# Substitutions in a minibinder against an archaeal PIN domain protein

Target, a PIN domain-containing protein from a Micrarchaeota archaeon: MATKICLDTDVVLDFFKGDMKTVQKIKQYSQADKLCLTSLSYFELLTVIRGSPRWEIVNIVEKMEMLDFDRKAAVRASKIYENAVETHLQLGMRELVIASVCISNKALLLTGKRQPYEGIKGLKFV

Starting minibinder, 63 residues: MEEVKRKLKEILSQKLSDKEFIEKAEEVLEEYGEEVKEYEGSEEGEANALIASFQLMLQLIQN

A model of the two together, with the target as the first chain:
Amino acid sequence: MATKICLDTDVVLDFFKGDMKTVQKIKQYSQADKLCLTSLSYFELLTVIRGSPRWEIVNIVEKMEMLDFDRKAAVRASKIYENAVETHLQLGMRELVIASVCISNKALLLTGKRQPYEGIKGLKFV
Amino acid sequence: MEEVKRKLKEILSQKLSDKEFIEKAEEVLEEYGEEVKEYEGSEEGEANALIASFQLMLQLIQN
Repeated sequence: MATKICLDTDVVLDFFKGDMKTVQKIKQYSQADKLCLTSLSYFELLTVIRGSPRWEIVNIVEKMEMLDFDRKAAVRASKIYENAVETHLQLGMRELVIASVCISNKALLLTGKRQPYEGIKGLKFV
Repeated sequence: MEEVKRKLKEILSQKLSDKEFIEKAEEVLEEYGEEVKEYEGSEEGEANALIASFQLMLQLIQN
């Protein structure tokens, strides 16, 4: 079965900047795995890429599986939040949403920065 | 390199079906894909990213 690999916003931006390590990783994973993007990351991409060129990002994203912050993800997010409060974990709202979407879809997260996600049980990285 | 970037940007600006994209992408990659792979510069930019974008889109469509 193909593994779902969810790209964080920073990874997508690095790809479009031509960072060759990132380009090679993404091309390698696209051969045998299912590349995914959360709708939150898509929103972030749309807000960051003003003017041209947006067309290549839109074209690539339209070929990827979009992972929505749906009802199941929301339930997962509430559990992560409760645990974060209990363990005094500082967790940003973007990271909470992305992690909950990844966990509920059994997707591995590919991110340039793991530190903001540290402490979230059930979140797996590439 | 400027002509490669112009050609790729033109194709990406079009609303192409998957079939149309495969046809145009294979033509461009056949002509330019290996050429860009030979450039190993830290400041390599838009052309490498555009060709990589075509390669990724082709992979996504065919997988």

The site was a largely helical surface of the target, where nonpolar F15, F16, M20, V23, I26, W55 and I60 lay among polar residues such as K27, S30, Q31, N59 and K63. The binder met it mainly through helix 3, with A49, A52, L56, M57 and L60 resting against the target. From helix 1, binder L12 made a backbone hydrogen bond to target N59, and from helix 2, binder D18 formed a salt bridge with target K63.

All structures and changes in binding described here were predicted, and none was measured. Each trial was made on the running best, initially the starting design, and compared with it.

## Trial 1: D18E, M57S and N63D

These substitutions, D18->E, M57->S and N63->D, were together computed to be unfavorable, and the starting design was kept. Binder D18 had paired with target K63, M57 had packed against target N59 and I60, and binder N63 had hydrogen-bonded to the backbone of target S30. The variant could not be placed with confidence. Serine offers little of methionine's nonpolar surface, and aspartate lacks asparagine's side-chain hydrogen-bond donor, so more than one substitution may have contributed.

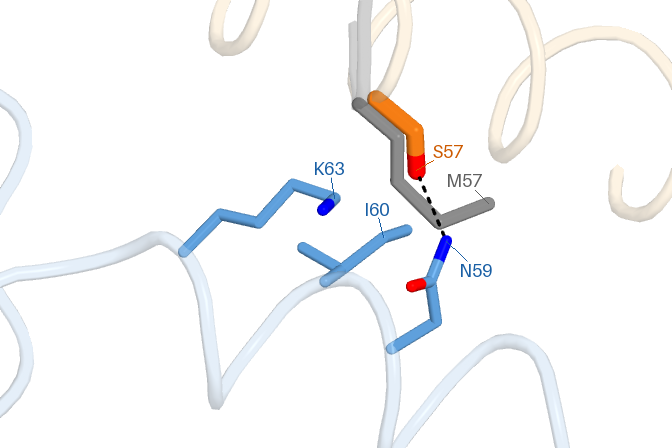
Binder M57->S beside target N59, I60 and K63, with the old side chain gray, the new one orange and target residues blue. In every panel, a dashed line is a polar contact in that particular model; some don't hold up in repeat predictions, and the text doesn't count them.

## Trial 2: L60V and I61R

Combining L60->V with I61->R was also computed to be unfavorable, and the pair was dropped. Both original side chains had lain against target K63, and the variant had no reliable pose. Valine shortens the reach of position 60, while arginine would bring positive charge near a lysine.

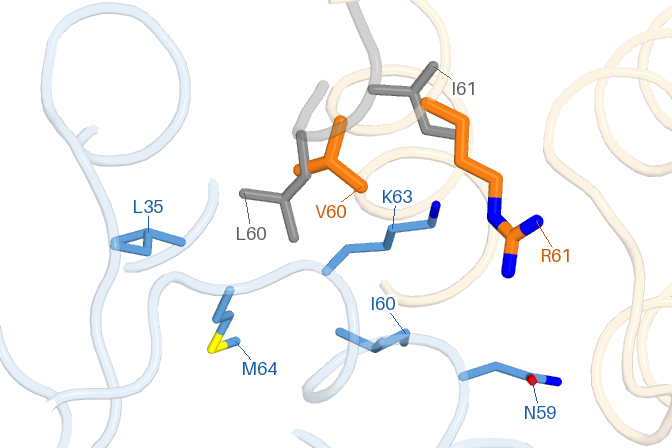
Binder L60->V and I61->R with target L35, N59, I60, K63 and M64.

## Trial 3: G45K and N48I

The pair G45->K and N48->I was computed to be strongly favorable and became the running best. Binder N48 had only grazed target M20, whereas I48 packed against both M20 and G18. Position 45 stayed peripheral, its lysine brushing target K17, G18 and D19. Elsewhere, binder Y39 gained packing on target M20 and V23, and binder K15 on target W55, while binder Q55 lost its hydrogen bond to target K27.

Isoleucine plausibly suited the nonpolar methionine better than an amide did. Replacing glycine may also have steadied helix 3, and this trial did not separate the two effects.

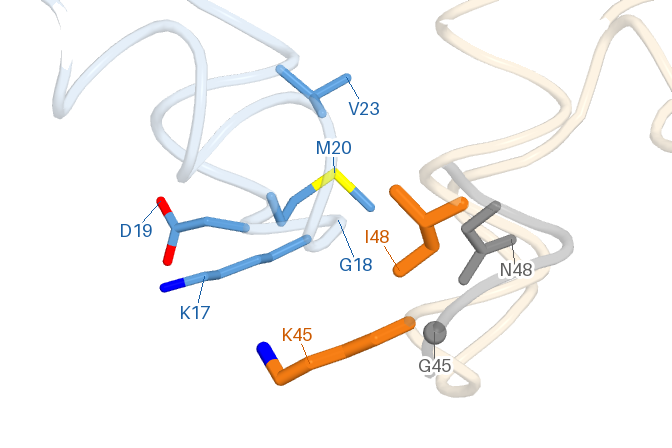
Binder N48->I and G45->K near target K17, G18, D19, M20 and V23.

## Trial 4: A47F

On its own, A47->F was computed to be favorable, and it was carried forward. Neither side chain made a stable contact with the target. Binder Q59 gained packing against target Q31, and binder Y39 lost a contact with target K27. The effect was presumably indirect, perhaps through packing within the binder.

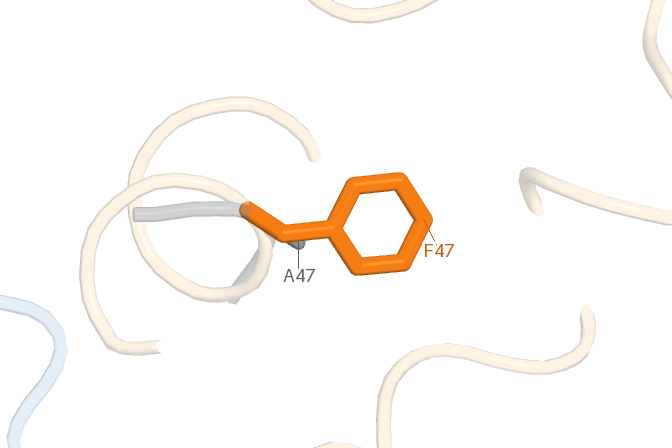
Binder A47->F, with no target residue near enough to draw.

## Trial 5: Y39W, K45G and Q59E

A strongly unfavorable change was computed for Y39->W, K45->G and Q59->E, which were discarded. Binder Y39 had rested on target M20, K45 had skirted the loop around target G18, and Q59 had packed against target S30 and Q31. No dependable pose emerged for the variant. A bulkier ring, a flexible glycine in a helix and a new negative charge were all possible causes.

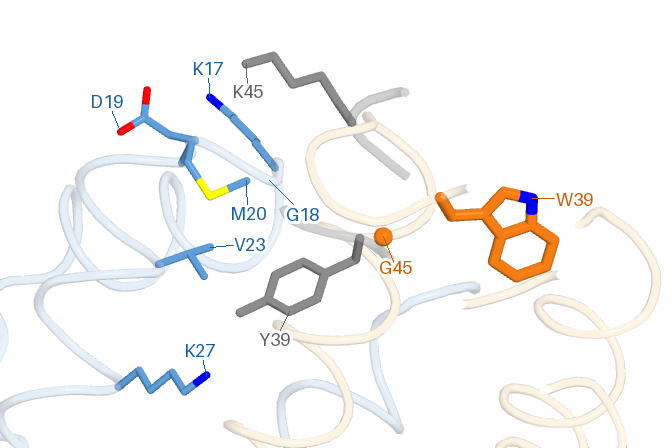
Binder Y39->W and K45->G, superimposed on the earlier pose, with target K17, G18, D19, M20, V23 and K27.

## Trial 6: A52V and Q55R

Together, A52->V and Q55->R were computed to be highly unfavorable and were not kept. Binder A52 had sat against target F15 and V23, and Q55 had lightly touched target K27. The variant's placement was uncertain. Branched valine may have crowded a space suited to a methyl group, or arginine may have been repelled by the target lysine.

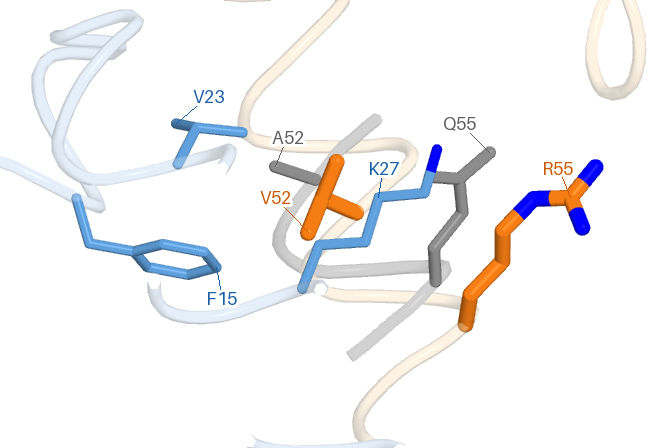
Binder A52->V and Q55->R facing target F15, V23 and K27.

## Trial 7: G33P

The single substitution G33->P was computed to be strongly unfavorable, leaving the running best unchanged. Position 33, in helix 2, had no lasting target contact before or after. Nevertheless the pose shifted, and binder M57 lost its packing on target N59. Proline lacks a backbone NH and restricts backbone angles, so it probably distorted the helix and disturbed the interface from a distance.

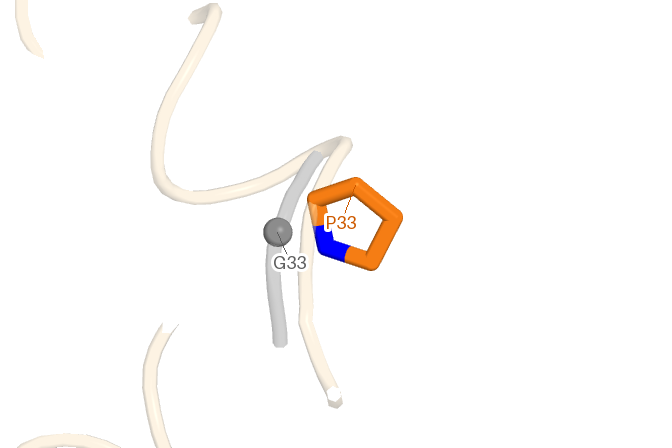
Binder G33->P, with the earlier binder superimposed on the variant's pose and no target residue within drawing range.

## Trial 8: K15Y

For K15->Y, the computed effect was very unfavorable, and lysine was retained. In the running best, this binder loop residue formed a salt bridge with target E62. The tyrosine variant gave no trustworthy pose. A neutral aromatic side chain cannot replace an ion pair, which suggests that the charge mattered here.

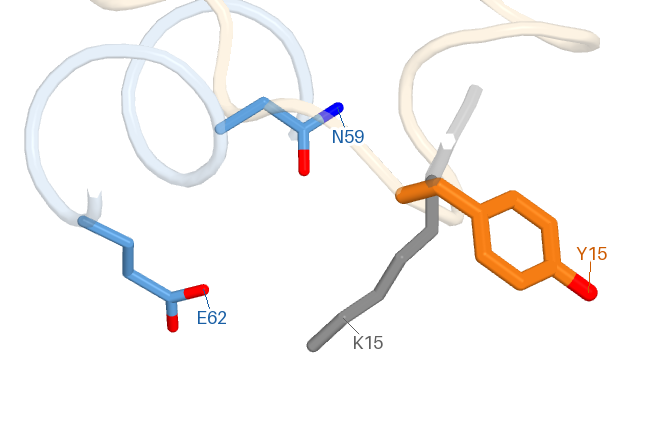
Binder K15->Y, overlaid on the earlier pose, near target N59 and E62.

## Trial 9: V4I, E44D and F54L

The set V4->I, E44->D and F54->L was computed to be favorable and became the running best. None of these binder positions contacted the target consistently in either design, so the contacts did not explain the gain. These fairly conservative substitutions may have adjusted the binder's own fold.

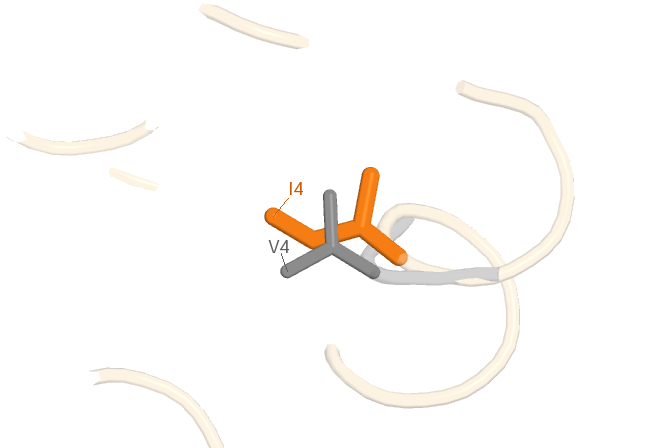
Binder V4->I, with no target residue close enough to show.

## Trial 10: L56Y, L60F and I61L

Introducing L56->Y, L60->F and I61->L was computed to be strongly unfavorable, and all were set aside. Binder L56 had nestled among target F15, I26 and I60, while L60 had covered target K63 and M64, and I61 had just reached K63. The variant could not be confidently positioned. Rigid aromatic rings may have been too large for spaces that accommodated leucine.

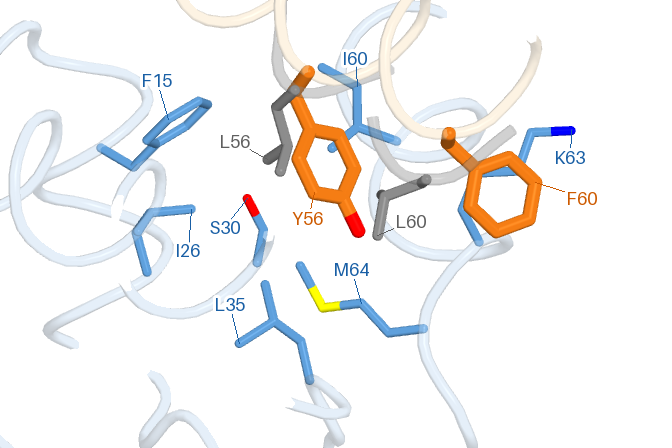
Binder L56->Y and L60->F among target F15, I26, S30, L35, I60, K63 and M64.

## Trial 11: M57Y and Q59L

With M57->Y and Q59->L, the change was again computed to be highly unfavorable, and the running best stood. Binder Y57 packed on target N59, I60 and K63, as methionine had. Binder L59 kept glutamine's contact with target Q31 but lost S30. Binder S13 gained a backbone hydrogen bond to target N59, and binder I61 gained packing on K63. These contacts hardly accounted for so large a penalty, though tyrosine may have fitted less well than flexible methionine.

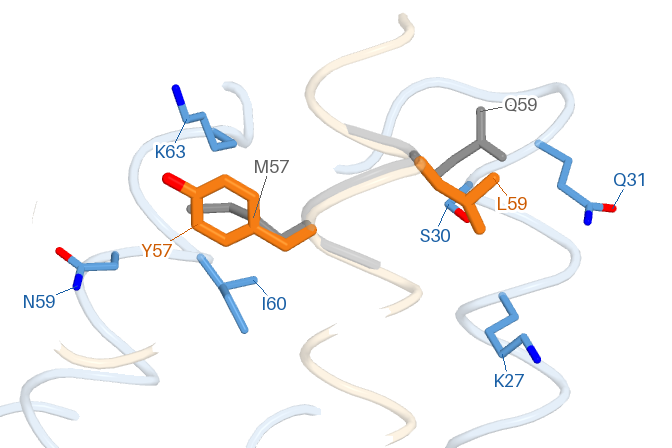
Binder M57->Y and Q59->L with target K27, S30, Q31, N59, I60 and K63.

## Trial 12: E40I and A49M

The combination of E40->I and A49->M was computed to be unfavorable and was dropped. Binder position 40 still packed on target M20, and position 49 on target F16. The added nonpolar bulk found no new partners, and the contacts left the cause unclear.

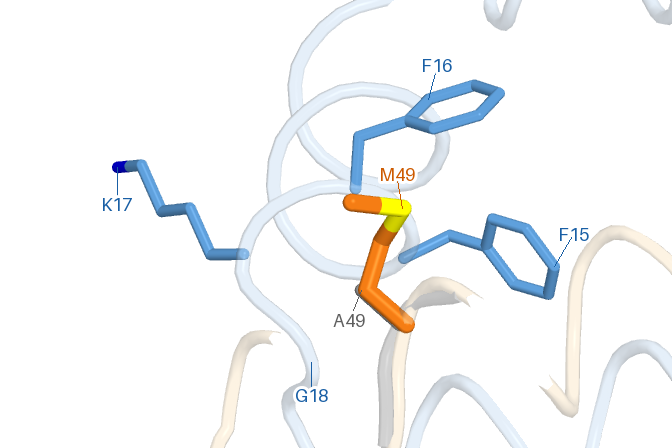
Binder A49->M beside target F15, F16, K17 and G18.

## Trial 13: A49V

Tested alone, A49->V was computed to be unfavorable, so alanine stayed. Valine kept the contact with target F16. However, binder I48 lost its packing on target G18, while binder K45 gained packing there and a hydrogen bond to its backbone. A larger side chain at 49 may have nudged this end of helix 3, an inference also consistent with the methionine variant.

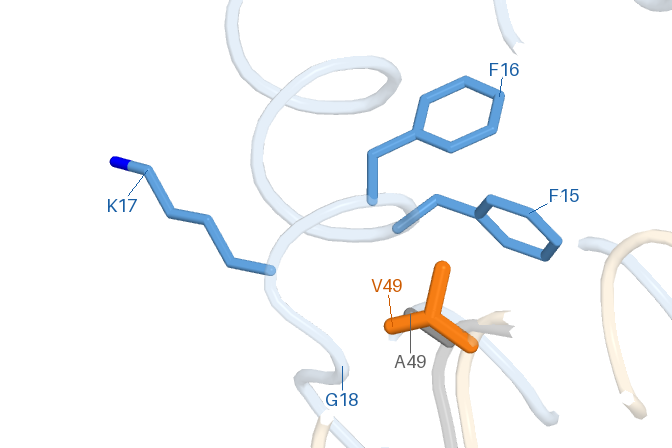
Binder A49->V beside target F15, F16, K17 and G18.

## Trial 14: I48M

An unfavorable effect was computed for I48->M, and isoleucine was retained. Methionine reached the same target residues, G18 and M20, and binder S13 gained a backbone hydrogen bond to target N59. Nonpolar character alone therefore seemed insufficient at position 48, where compact, branched isoleucine may have fitted more snugly.

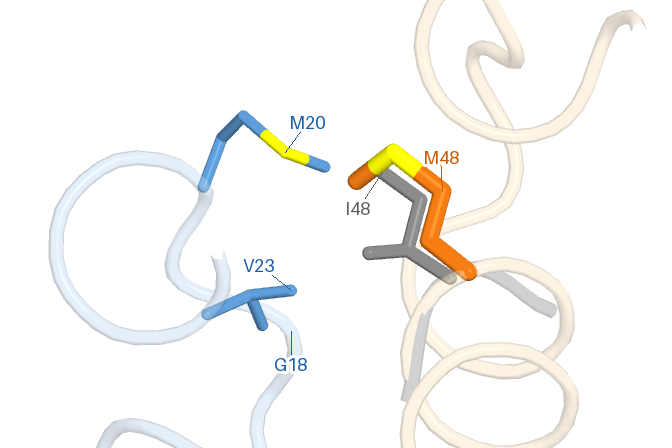
Binder I48->M near target G18, M20 and V23.

## Trial 15: D18N, E40S and Q55Y

Taken together, D18->N, E40->S and Q55->Y were computed to be unfavorable and were not adopted. At binder position 18, the salt bridge to target K63 became a hydrogen bond. Binder S40 still touched target M20, but Y55 lost glutamine's faint contact with target K27. Losing the ion pair was a plausible cause, although it was not tested alone.

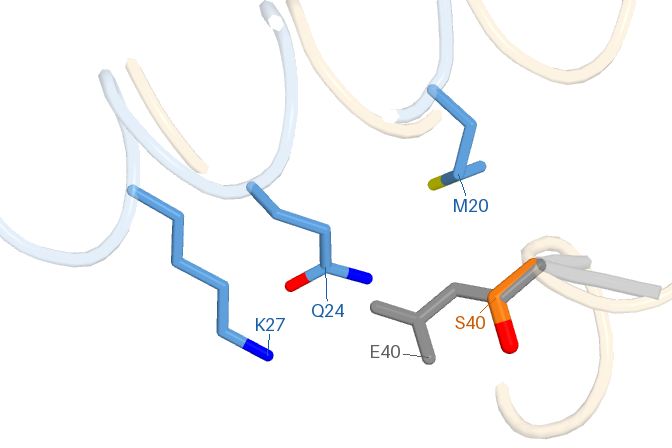
Binder E40->S near target M20, Q24 and K27.

## Trial 16: E40A, I48N and Q59Y

The substitutions E40->A, I48->N and Q59->Y were computed to be strongly unfavorable and were discarded. Binder A40 no longer reached target M20, and N48 kept M20 but lost target G18. Binder Y59 preserved packing on target S30 and Q31 and hydrogen-bonded to the S30 backbone, while binder N63 lost its own bond to that backbone. Tyrosine thus appeared to trade one hydrogen bond for another as packing around M20 thinned.

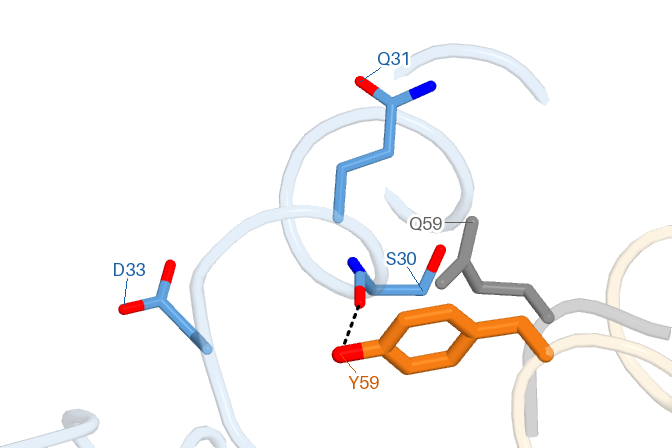
Binder Q59->Y with target S30, Q31 and D33.

## The final design and what the target wants

The best design overall came from trial 9 and carried V4->I, E44->D, G45->K, A47->F, N48->I and F54->L. It was computed to be far more favorable than the start, with a confidently predicted interface.

Final sequence: MEEIKRKLKEILSQKLSDKEFIEKAEEVLEEYGEEVKEYEGSEDKEFIALIASLQLMLQLIQN

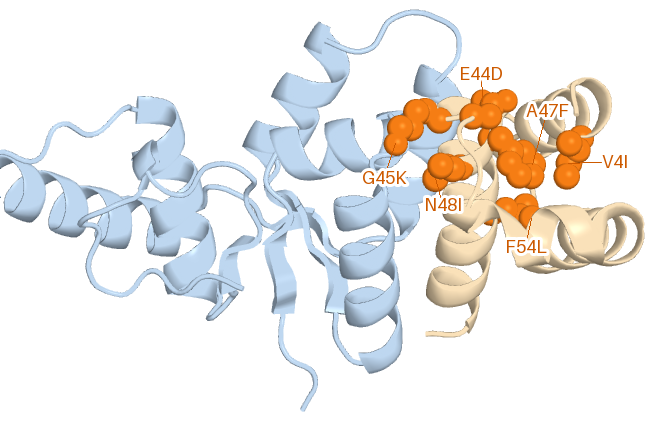
The whole final complex, with the target pale blue, the binder pale orange and side chains that differ from the start as orange spheres.

The predictions favored a helix with closely fitted nonpolar side chains. On the binder, these were isoleucine at 48 against target G18 and M20, alanine at 49 against F16, alanine at 52 against F15 and V23, leucine at 56 against F15, I26 and I60, methionine at 57 against N59, I60 and K63, and leucine at 60 against K63 and M64. Of these positions, only 48 and 49 were varied singly, so the other preferences are less certain.

Around this core, the predictions favored keeping binder K15 for its charge, D18 opposite target K63, E40 against target M20, and the amides Q59 and N63 near target S30. Binder L12 and Q14 added backbone hydrogen bonds to target N59. The changes they disfavored were extra bulk on the contact face of helix 3, removal of the ion pairs, and proline at position 33 in helix 2.